# An antibody Fv against a MaoC family dehydratase domain protein

The starting design is an antibody Fv, a pair of heavy and light variable domains, set against strands and loops of a MaoC family dehydratase N-terminal domain-containing protein from a Chloroflexota bacterium. All structures and binding outcomes here come from computation, not measurement.

Target sequence: MEHRIIPRNYYEDWNIGEKFTSPARTVTQADIVNFAGISGDYNLAHTDKEYSRTKGFEKPIVYGWLTLSIAHGLLFRLGLPINSITFMGIDGARFTHWVLPDDTIHCTAEVASKRLTSKPDRGIVNFKALVFNQRAEQVAEMTLNFMYALAPKAA

Starting design: VH: EVKLVESGGGLVQPGGSLKLSCATSGFTFDDHRMYWVRQNSEKRLEWVAFIYAGIDETFYADIVKGRFTISRDNAKNTLYLQMSRLKSEDTAMYYCTRDKFGIDPDTGEPEYKNDWGQGTLVTVSA VL: DIQMTQTTSSLSASLGDRVTISCRASQDISIYVNWYQQKPDGTVKLLIFYAKFLQSGVPSRFSGSGSGTDYSLTISNLEQEDIATYFCQQRDKFPFTFGGGTKLEIL

Structure prediction before any mutation:
């Protein structure tokens, strides 16, 4: 399974329908603790193991935001958005299964659509991303919007 | 109405090959995990092979690894199992299954999409 | 591979009875067990997913319980249509193995 691509510089380098698979990463309790400190979100579902047990979970639940952040990072490890100009947004984020500490996740991406901007030197490539756990359950989905430069004109 | 219809089974000699197909309708094929499961004459169920919903990531039972290939054609809503170097132990009824866990966006409740086809019989005999 | 054991291969009961079918995993699988019903005609339906959740369209007389290594399927108020073989399946780790099945017969 290929977990890295040759980095692509330009809008034209992406073809609609291309698909990619990232490397995997285990999500840890330490990741949750660090994210709580960064975000300031100390909701008991993420920070209190005994509270989590009253809701039927043996461990605190991973933040949806953290799952999205890790998925984005996995696509960077794959090499997918590394040469983009900027990350423009996220469309249609949905959480479709819970994630717990010690779950291992990986991300798939597909070039879903592309559009040119009103500026002649840039375009947006939209990647449909799916996140899967070690049981092959989809845990999240979203569309990531990245801006790329257009290729330099050929002579 | 969800339908999964397997085809391509039959009688084959040891060492032979078969390609099974599973035609589907009534659901969004592209976003479902797909499985082949087989049931032998002793009625034991064995998971055979699995393919992810979003990309060509696959897993196989050890006893078929290297001999069987699962694939999907999302444009045709069809799942395939290419079987080669068949052995008598591969004799079974082969079922196609669809599989998706989700959270109902209206109610927040767990929802499981799972349906099995009626099976196609593969007999490996001299 | 994770072994799933249904020690009772065949079970006889009367209409209206309450029966419990057991399934044991060779290691902790959290809650990731599905229960399936196979009718005599070969038709397979999911009854219970993730140990305890009742599948849509399945009668409420079916219920599931368990965690860790020990799981059970309970059928209350047994009906004629419940004649079938019942299989558990673990979904925690590939390969997603099945139990050997428990054939239910009604006297």
């Amino acid at each position: 399974m290929e977990h890295r691509i040759i980095p692509r510089n330009y809008y034209e380098d992406w073809n609609i329908g291309e698909k990619f698979t990232s490397p995997a990463r285990t999500v840890t309790q330490a990741d949750i603790v660090n994210f709580a400190g960064i975000s300031g979100d100390y909701n008991l579902a993420h920070t209190d193991k005994e509270y989590s047990r009253t809701k039927g979970f043996e461990k605190p639940i991973v933040y949806g935001w953290l799952t999205l952040s890790i998925a984005h990072g996995l696509l960077f490890r794959l090499g997918l958005p590394i040469n983009s100009i900027t990350f423009m947004g996220i469309d249609g984020a949905r959480f479709t299964h819970w994630v717990l500490p010690d779950d291992t996740i990986h991300c798939t991406a597909e070039v879903a659509s592309k559009r040119l901007t009103s500026k002649p030197d840039r375009g947006i490539v939209n990647f449909k991303a799916l996140v899967f756990n070690q049981r092959a359950e989809q845990v999240a989905e979203m569309t990531l919007n990245f801006m790329y430069a257009l290729a330099p004109k050929a002579a | 109405e969800v339908k999964l219809v397997e085809s391509g089974g039959g009688l084959v000699q040891p060492g032979g090959s078969l390609k099974l197909s599973c035609a589907t309708s009534g659901f969004t094929f592209d976003d479902h995990r797909m499985y082949w499961v087989r049931q032998n004459s002793e009625k034991r169920l064995e998971w055979v092979a699995f393919i992810y919903a979003g990309i060509d990531e696959t897993f196989y039972a050890d006893i078929v690894k290297g001999r069987f290939t699962i694939s999907r054609d999302n444009a045709k809503n069809t799942l395939y199992l290419q079987m080669s170097r068949l052995k008598s132990e591969d004799t079974a009824m082969y079922y196609c299954t669809r599989d998706k866990f989700g959270i109902d966006p209206d109610t927040g409740e767990p929802e499981y999409k799972n349906d099995w086809g009626q099976g196609t019989l593969v007999t490996v005999s001299a | 591979d994770i072994q799933m054991t249904q020690t009772t291969s065949s079970l006889s009961a009367s209409l209206g009875d309450r029966v419990t079918i057991s399934c044991r995993a060779s290691q902790d699988i959290s809650i990731y067990v599905n229960w399936y019903q196979q009718k005599p005609d070969g038709t397979v339906k999911l009854l219970i997913f993730y140990a305890k959740f009742l599948q849509s369209g399945v009668p409420s007389r079916f219920s599931g319980s368990g965690s860790g290594t020990d799981y059970s399927l309970t059928i209350s108020n047994l009906e004629q249509e419940d004649i079938a073989t019942y299989f558990c399946q673990q979904r925690d780790k590939f390969p997603f193995t099945f139990g050997g099945g428990t054939k239910l017969e009604i006297l």

Residues are numbered sequentially along each chain, not by an antibody scheme. Much of the interface gathers around the target loop holding Arg135, Ala136 and Glu137. Heavy Arg33 hydrogen bonds to its backbone and forms a salt bridge with Glu137, light Asp92 pairs with Arg135, and heavy Phe50 and Tyr52 rest against Ala136.

A second target loop meets both chains. Heavy Phe101 and light Tyr50 cover its His97 and Trp98, heavy Ile103 lies against its Thr96, and light Tyr32 hydrogen bonds to its Trp98.

## 1. Heavy Gly102Ser, light Tyr32Phe and light Asp92Leu

Combining heavy Gly102Ser with light Tyr32Phe and Asp92Leu gives a poorer predicted binder than the starting design. Phenylalanine lacks the hydroxyl of light Tyr32, which hydrogen bonds to target Trp98, and leucine cannot reproduce the salt bridge to target Arg135. Heavy Gly102 only grazes target Thr96 to begin with.

The variant cannot be placed reliably, so its new contacts are unknown. Lost polar interactions are a plausible cause, but no one substitution can be blamed, and none is kept.

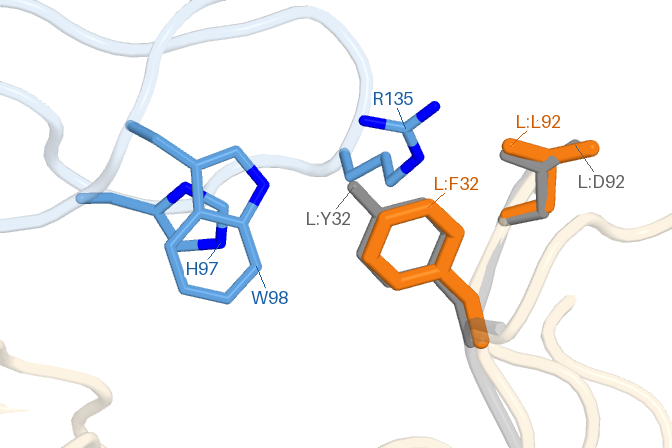
Light Tyr32Phe and Asp92Leu are overlaid on the earlier design's pose, with old side chains gray, new ones orange, and target His97, Trp98 and Arg135 blue. Only one of the repeated predictions is pictured each time, with dashes for its possible hydrogen bonds; the text follows the consensus of the predictions, so the two can differ.

## 2. Light Asp92Val

With light Asp92Val alone, predicted binding is reduced. The aspartate in CDR-L3 offers a negative charge to target Arg135, whereas valine offers only a branched hydrocarbon. No dependable pose emerges, but the result suggests that the charge pair matters. The starting design stands.

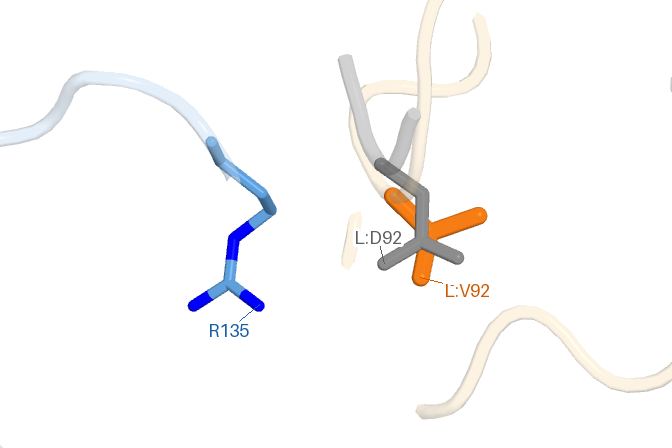
Light Asp92Val is shown beside target Arg135.

## 3. Heavy Phe101Gln

Heavy Phe101Gln is a much poorer predicted binder. In the starting design, this CDR-H3 ring lies against target His97 and Trp98. Glutamine is flexible and polar, and probably cannot supply the broad surface that suits those two rings, although the variant's placement is too uncertain to confirm this. Phenylalanine stays.

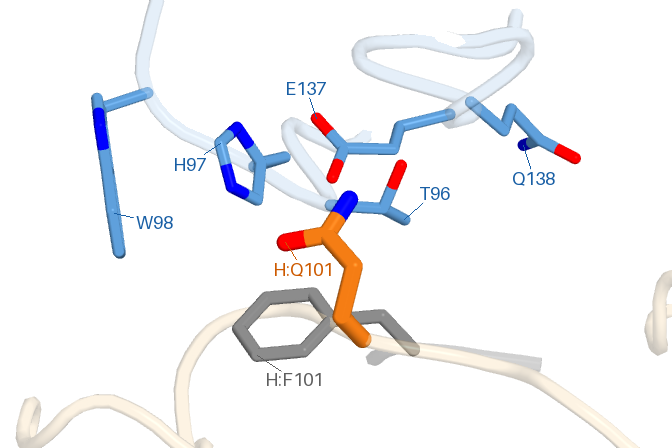
Heavy Phe101Gln appears with target Thr96, His97, Trp98, Glu137 and Gln138.

## 4. Heavy Gly54Lys

Heavy Gly54Lys improves predicted binding. Glycine at this CDR-H2 position makes only glancing contact with target Lys19, while lysine reaches target Leu130 on a strand. The long hydrocarbon stem of lysine can lie against a nonpolar neighbor, which may outweigh the loss of the hydrogen bond from heavy Glu57 to target His106. This variant becomes the best design so far.

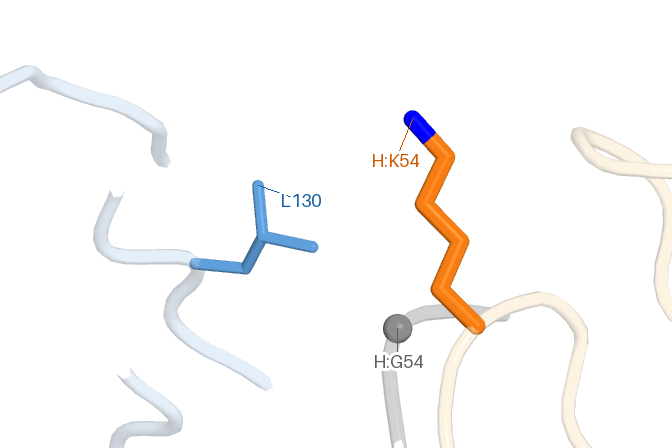
Heavy Gly54Lys is shown with target Leu130.

## 5. Light Tyr50Leu

Predicted binding is reduced when light Tyr50Leu is added to the best design so far. The CDR-L2 tyrosine hydrogen bonds to target His97 and covers both His97 and Trp98. Leucine retains only the Trp98 contact.

Elsewhere, heavy Arg33 loses its salt bridge to target Glu137, and light Tyr32 its hydrogen bond to target Trp98. In exchange, heavy Lys54 pairs with target Glu141, heavy Glu57 regains its bond to target His106, and heavy Ile103 meets target Trp98. These gains apparently fall short, and tyrosine is retained.

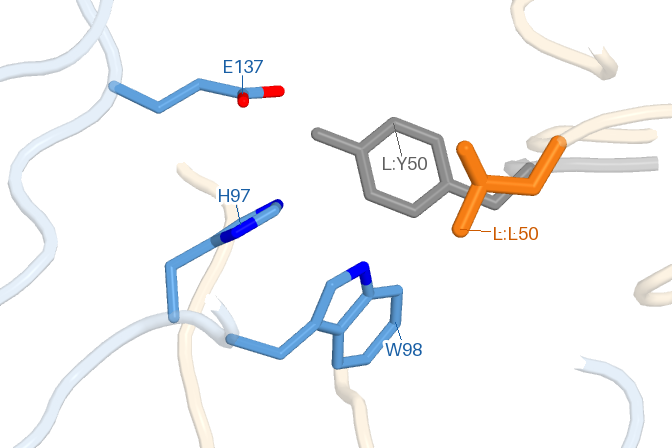
Light Tyr50Leu is drawn alongside target His97, Trp98 and Glu137.

## 6. Heavy Lys54Gln

Heavy Lys54Gln makes a poorer predicted binder. Both side chains rest against target Leu130, so the contacts do not explain the difference. Lysine's positive charge or extra reach may contribute something beyond that packing, and it stays in the design.

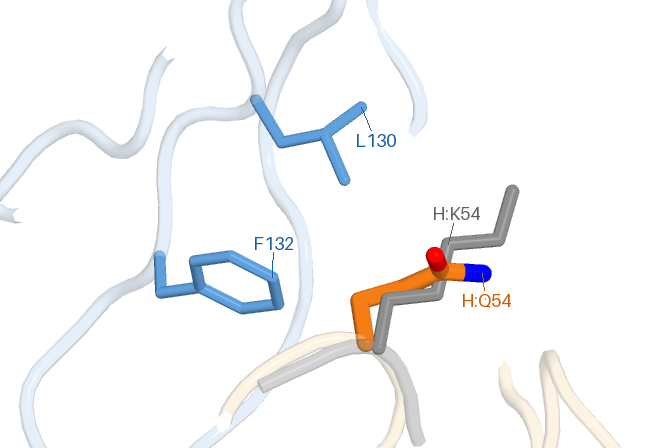
Heavy Lys54Gln appears next to target Leu130 and Phe132.

## 7. Light Ser30Ile

Light Ser30Ile gives a better predicted binder. Serine at this CDR-L1 position has no consistent partner, while isoleucine brushes target Leu100 and Arg135. A larger nonpolar group may cover a little more surface at the rim, though such faint contacts are only a tentative explanation. The substitution is carried forward with heavy Lys54.

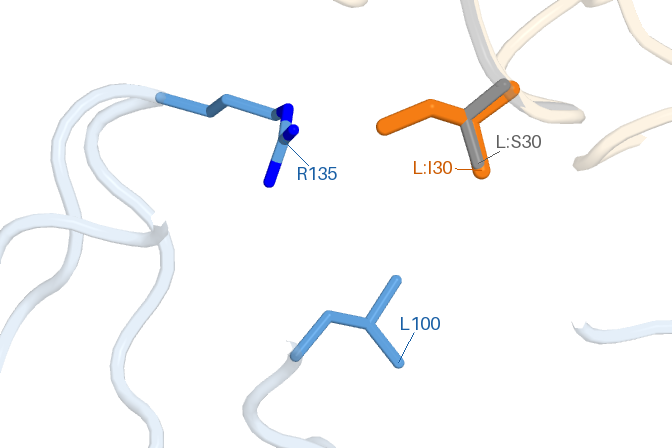
Light Ser30Ile is shown with target Leu100 and Arg135.

## 8. Light Asp92Trp

Light Asp92Trp sharply reduces predicted binding. In the best design so far, the aspartate holds target Arg135 through both a salt bridge and a backbone hydrogen bond. Tryptophan removes the charge and adds a bulky ring that may crowd the site, though there is no trustworthy pose in which to check. As with valine, an uncharged replacement fares worse, and aspartate remains.

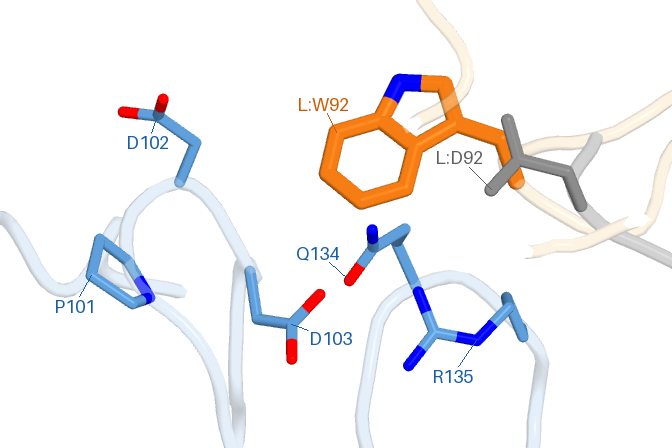
Light Asp92Trp is drawn with target Pro101, Asp102, Asp103, Gln134 and Arg135.

## 9. Heavy Asp30Tyr, heavy Thr58Ile and light Lys52Arg

Together, heavy Asp30Tyr, heavy Thr58Ile and light Lys52Arg improve predicted binding. In CDR-H1, heavy Tyr30 hydrogen bonds to target Lys19, where the shorter aspartate has no lasting contact. In CDR-L2, light Arg52 settles against target Gly56, whereas lysine only skims target Lys55 and Gly56. Heavy position 58 has no steady partner before or after.

The two new contacts could account for the gain, but their separate contributions are unknown. All three substitutions enter the best design so far.

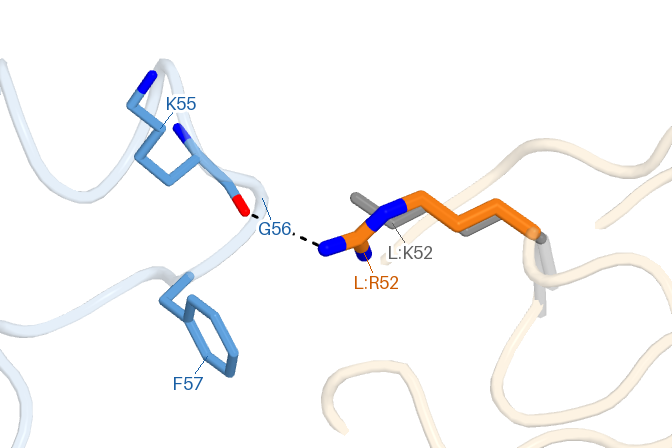
Light Lys52Arg is shown near target Lys55, Gly56 and Phe57.

## 10. Light Phe94Val

The light Phe94Val variant is a poorer predicted binder. This CDR-L3 phenylalanine lies against target Arg135 and Ala136, while valine maintains no contact with the target. The smaller side chain is still hydrophobic but seems too short to reach the loop, so the ring is kept.

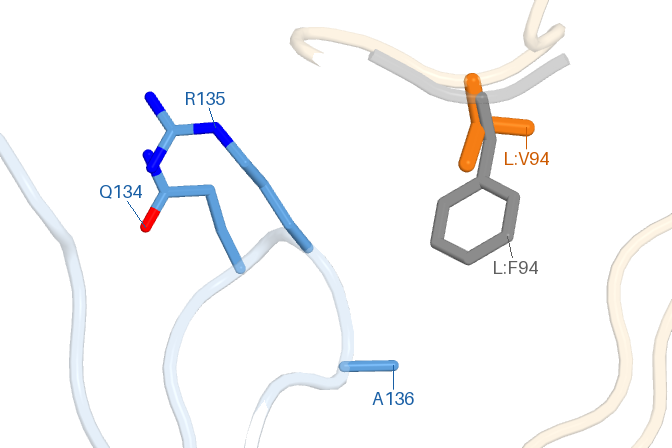
Light Phe94Val appears with target Gln134, Arg135 and Ala136.

## 11. Heavy Lys54Asn

Heavy Lys54Asn reduces predicted binding. In the best design so far, the lysine now lies along target Phe132 and hydrogen bonds to target Gln138. Asparagine only grazes target Thr108 and Leu130. Heavy Arg33 also loses its hydrogen bonds to the backbone of target Arg135 and Ala136, although heavy Phe101 gains contact with target Thr96.

Taken with the glutamine result, this suggests that a shorter, neutral amide cannot match lysine's combination of length and charge. Lysine is retained.

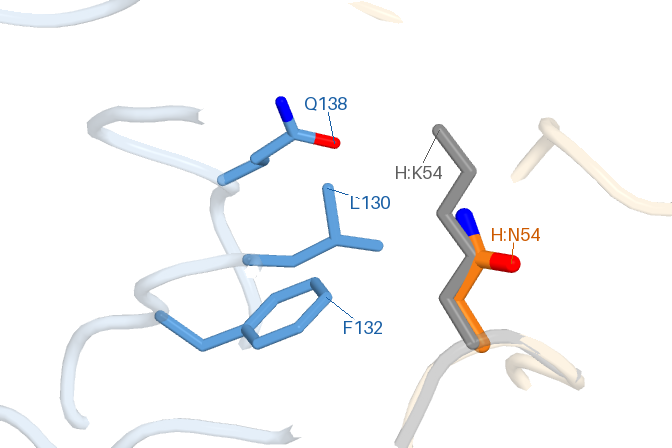
Heavy Lys54Asn is drawn with target Leu130, Phe132 and Gln138.

## 12. Light Arg91Tyr

With light Arg91Tyr, predicted binding is greatly reduced. The direct contacts reveal little: arginine just brushes target Arg135, and tyrosine brushes target Arg135 and Glu137.

Elsewhere, heavy Arg33 loses its salt bridge to target Glu137 and light Phe94 loses contact with target Ala136, while light Tyr32 gains a hydrogen bond to target Arg135. Light Arg91 may therefore help position the residues around this loop, and it stays.

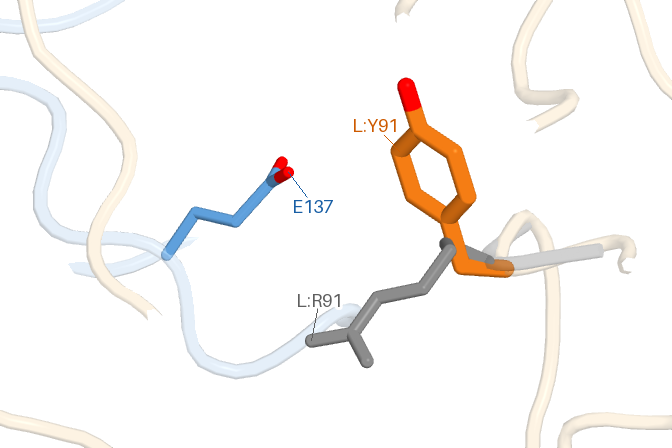
Light Arg91Tyr is shown beside target Glu137.

## 13. Heavy Tyr52Ser, Lys54Asp and Ile55Leu

Heavy Tyr52Ser, Lys54Asp and Ile55Leu together yield a far poorer predicted binder. Before the change, all three CDR-H2 residues press against target Phe132, with heavy Tyr52 and Ile55 also covering target Ala136. Afterward, serine scarcely reaches Ala136, leucine has no stable contact, and aspartate keeps Phe132 but lacks the hydrogen bond to target Gln138.

Heavy Tyr30 also loses its bond to target Lys19, and light Phe94 its contact with target Ala136, while light Ser67 gains a hydrogen bond to target Glu58. A thinner hydrophobic patch is a likely cause, though the three effects cannot be separated. None is carried forward.

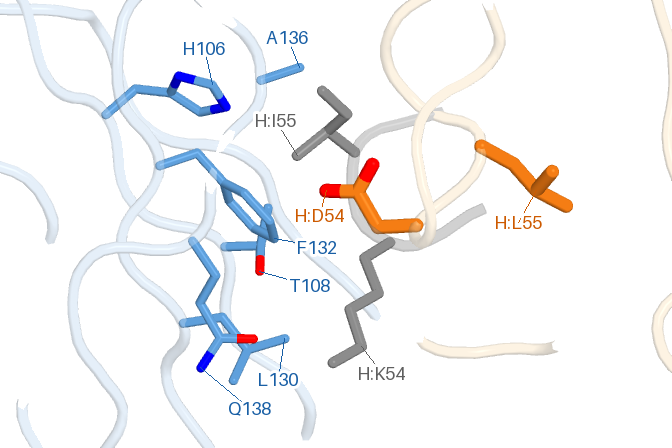
Heavy Lys54Asp and Ile55Leu appear with target His106, Thr108, Leu130, Phe132, Ala136 and Gln138.

## 14. Heavy Glu57Tyr

Heavy Glu57Tyr leaves predicted binding essentially unchanged. The glutamate is only in marginal contact with target His106, and tyrosine finds no regular partner. Heavy Arg33 loses its hydrogen bond to the backbone of target Ala136 at no evident cost. Heavy position 57 appears peripheral, and glutamate is kept.

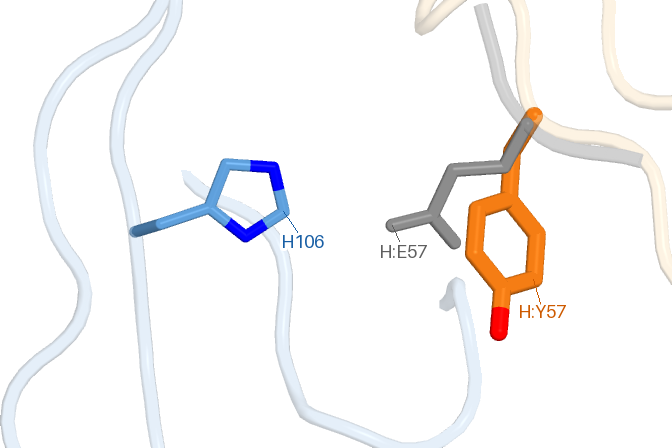
Heavy Glu57Tyr is shown with target His106.

## The final design

The best design overall is variant 9, a far better predicted binder than the start, with a modelled interface of moderate confidence. It carries heavy Asp30Tyr, Gly54Lys and Thr58Ile, with light Ser30Ile and Lys52Arg.

Final design: VH: EVKLVESGGGLVQPGGSLKLSCATSGFTFYDHRMYWVRQNSEKRLEWVAFIYAKIDEIFYADIVKGRFTISRDNAKNTLYLQMSRLKSEDTAMYYCTRDKFGIDPDTGEPEYKNDWGQGTLVTVSA VL: DIQMTQTTSSLSASLGDRVTISCRASQDIIIYVNWYQQKPDGTVKLLIFYARFLQSGVPSRFSGSGSGTDYSLTISNLEQEDIATYFCQQRDKFPFTFGGGTKLEIL

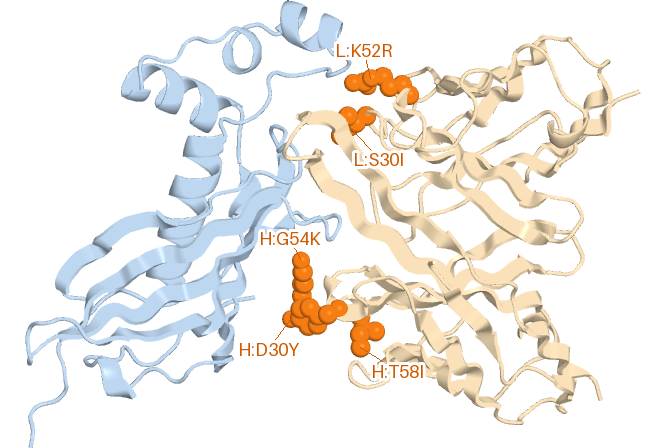
The whole final complex shows the target in pale blue and the binder in pale orange, with side chains that differ from the start as orange spheres.

## What this target wants from a binder

The predictions favor complementary charges around the target loop from Arg135 to Glu137, with an acidic residue at light 92, a large ring at light 94 and arginine at light 91. Heavy Arg33 supplies the partner for target Glu137, though it is never itself substituted. Against target His97 and Trp98, the preference is for aromatic side chains at heavy 101 and light 50.

Near target Phe132, the predictions favor a long, positively charged lysine at heavy 54, flanked by the packing of heavy Tyr52 and Ile55. At the rim, they favor nonpolar isoleucine at light 30, while heavy Tyr30, heavy Ile58 and light Arg52 are supported only as a set.

The changes to avoid, by these predictions, are hydrophobic replacements for light Asp92, smaller nonaromatic residues in place of the contacting rings, and shorter neutral residues at heavy 54. Sparse contact does not make a position free to change, as tyrosine at light 91 shows.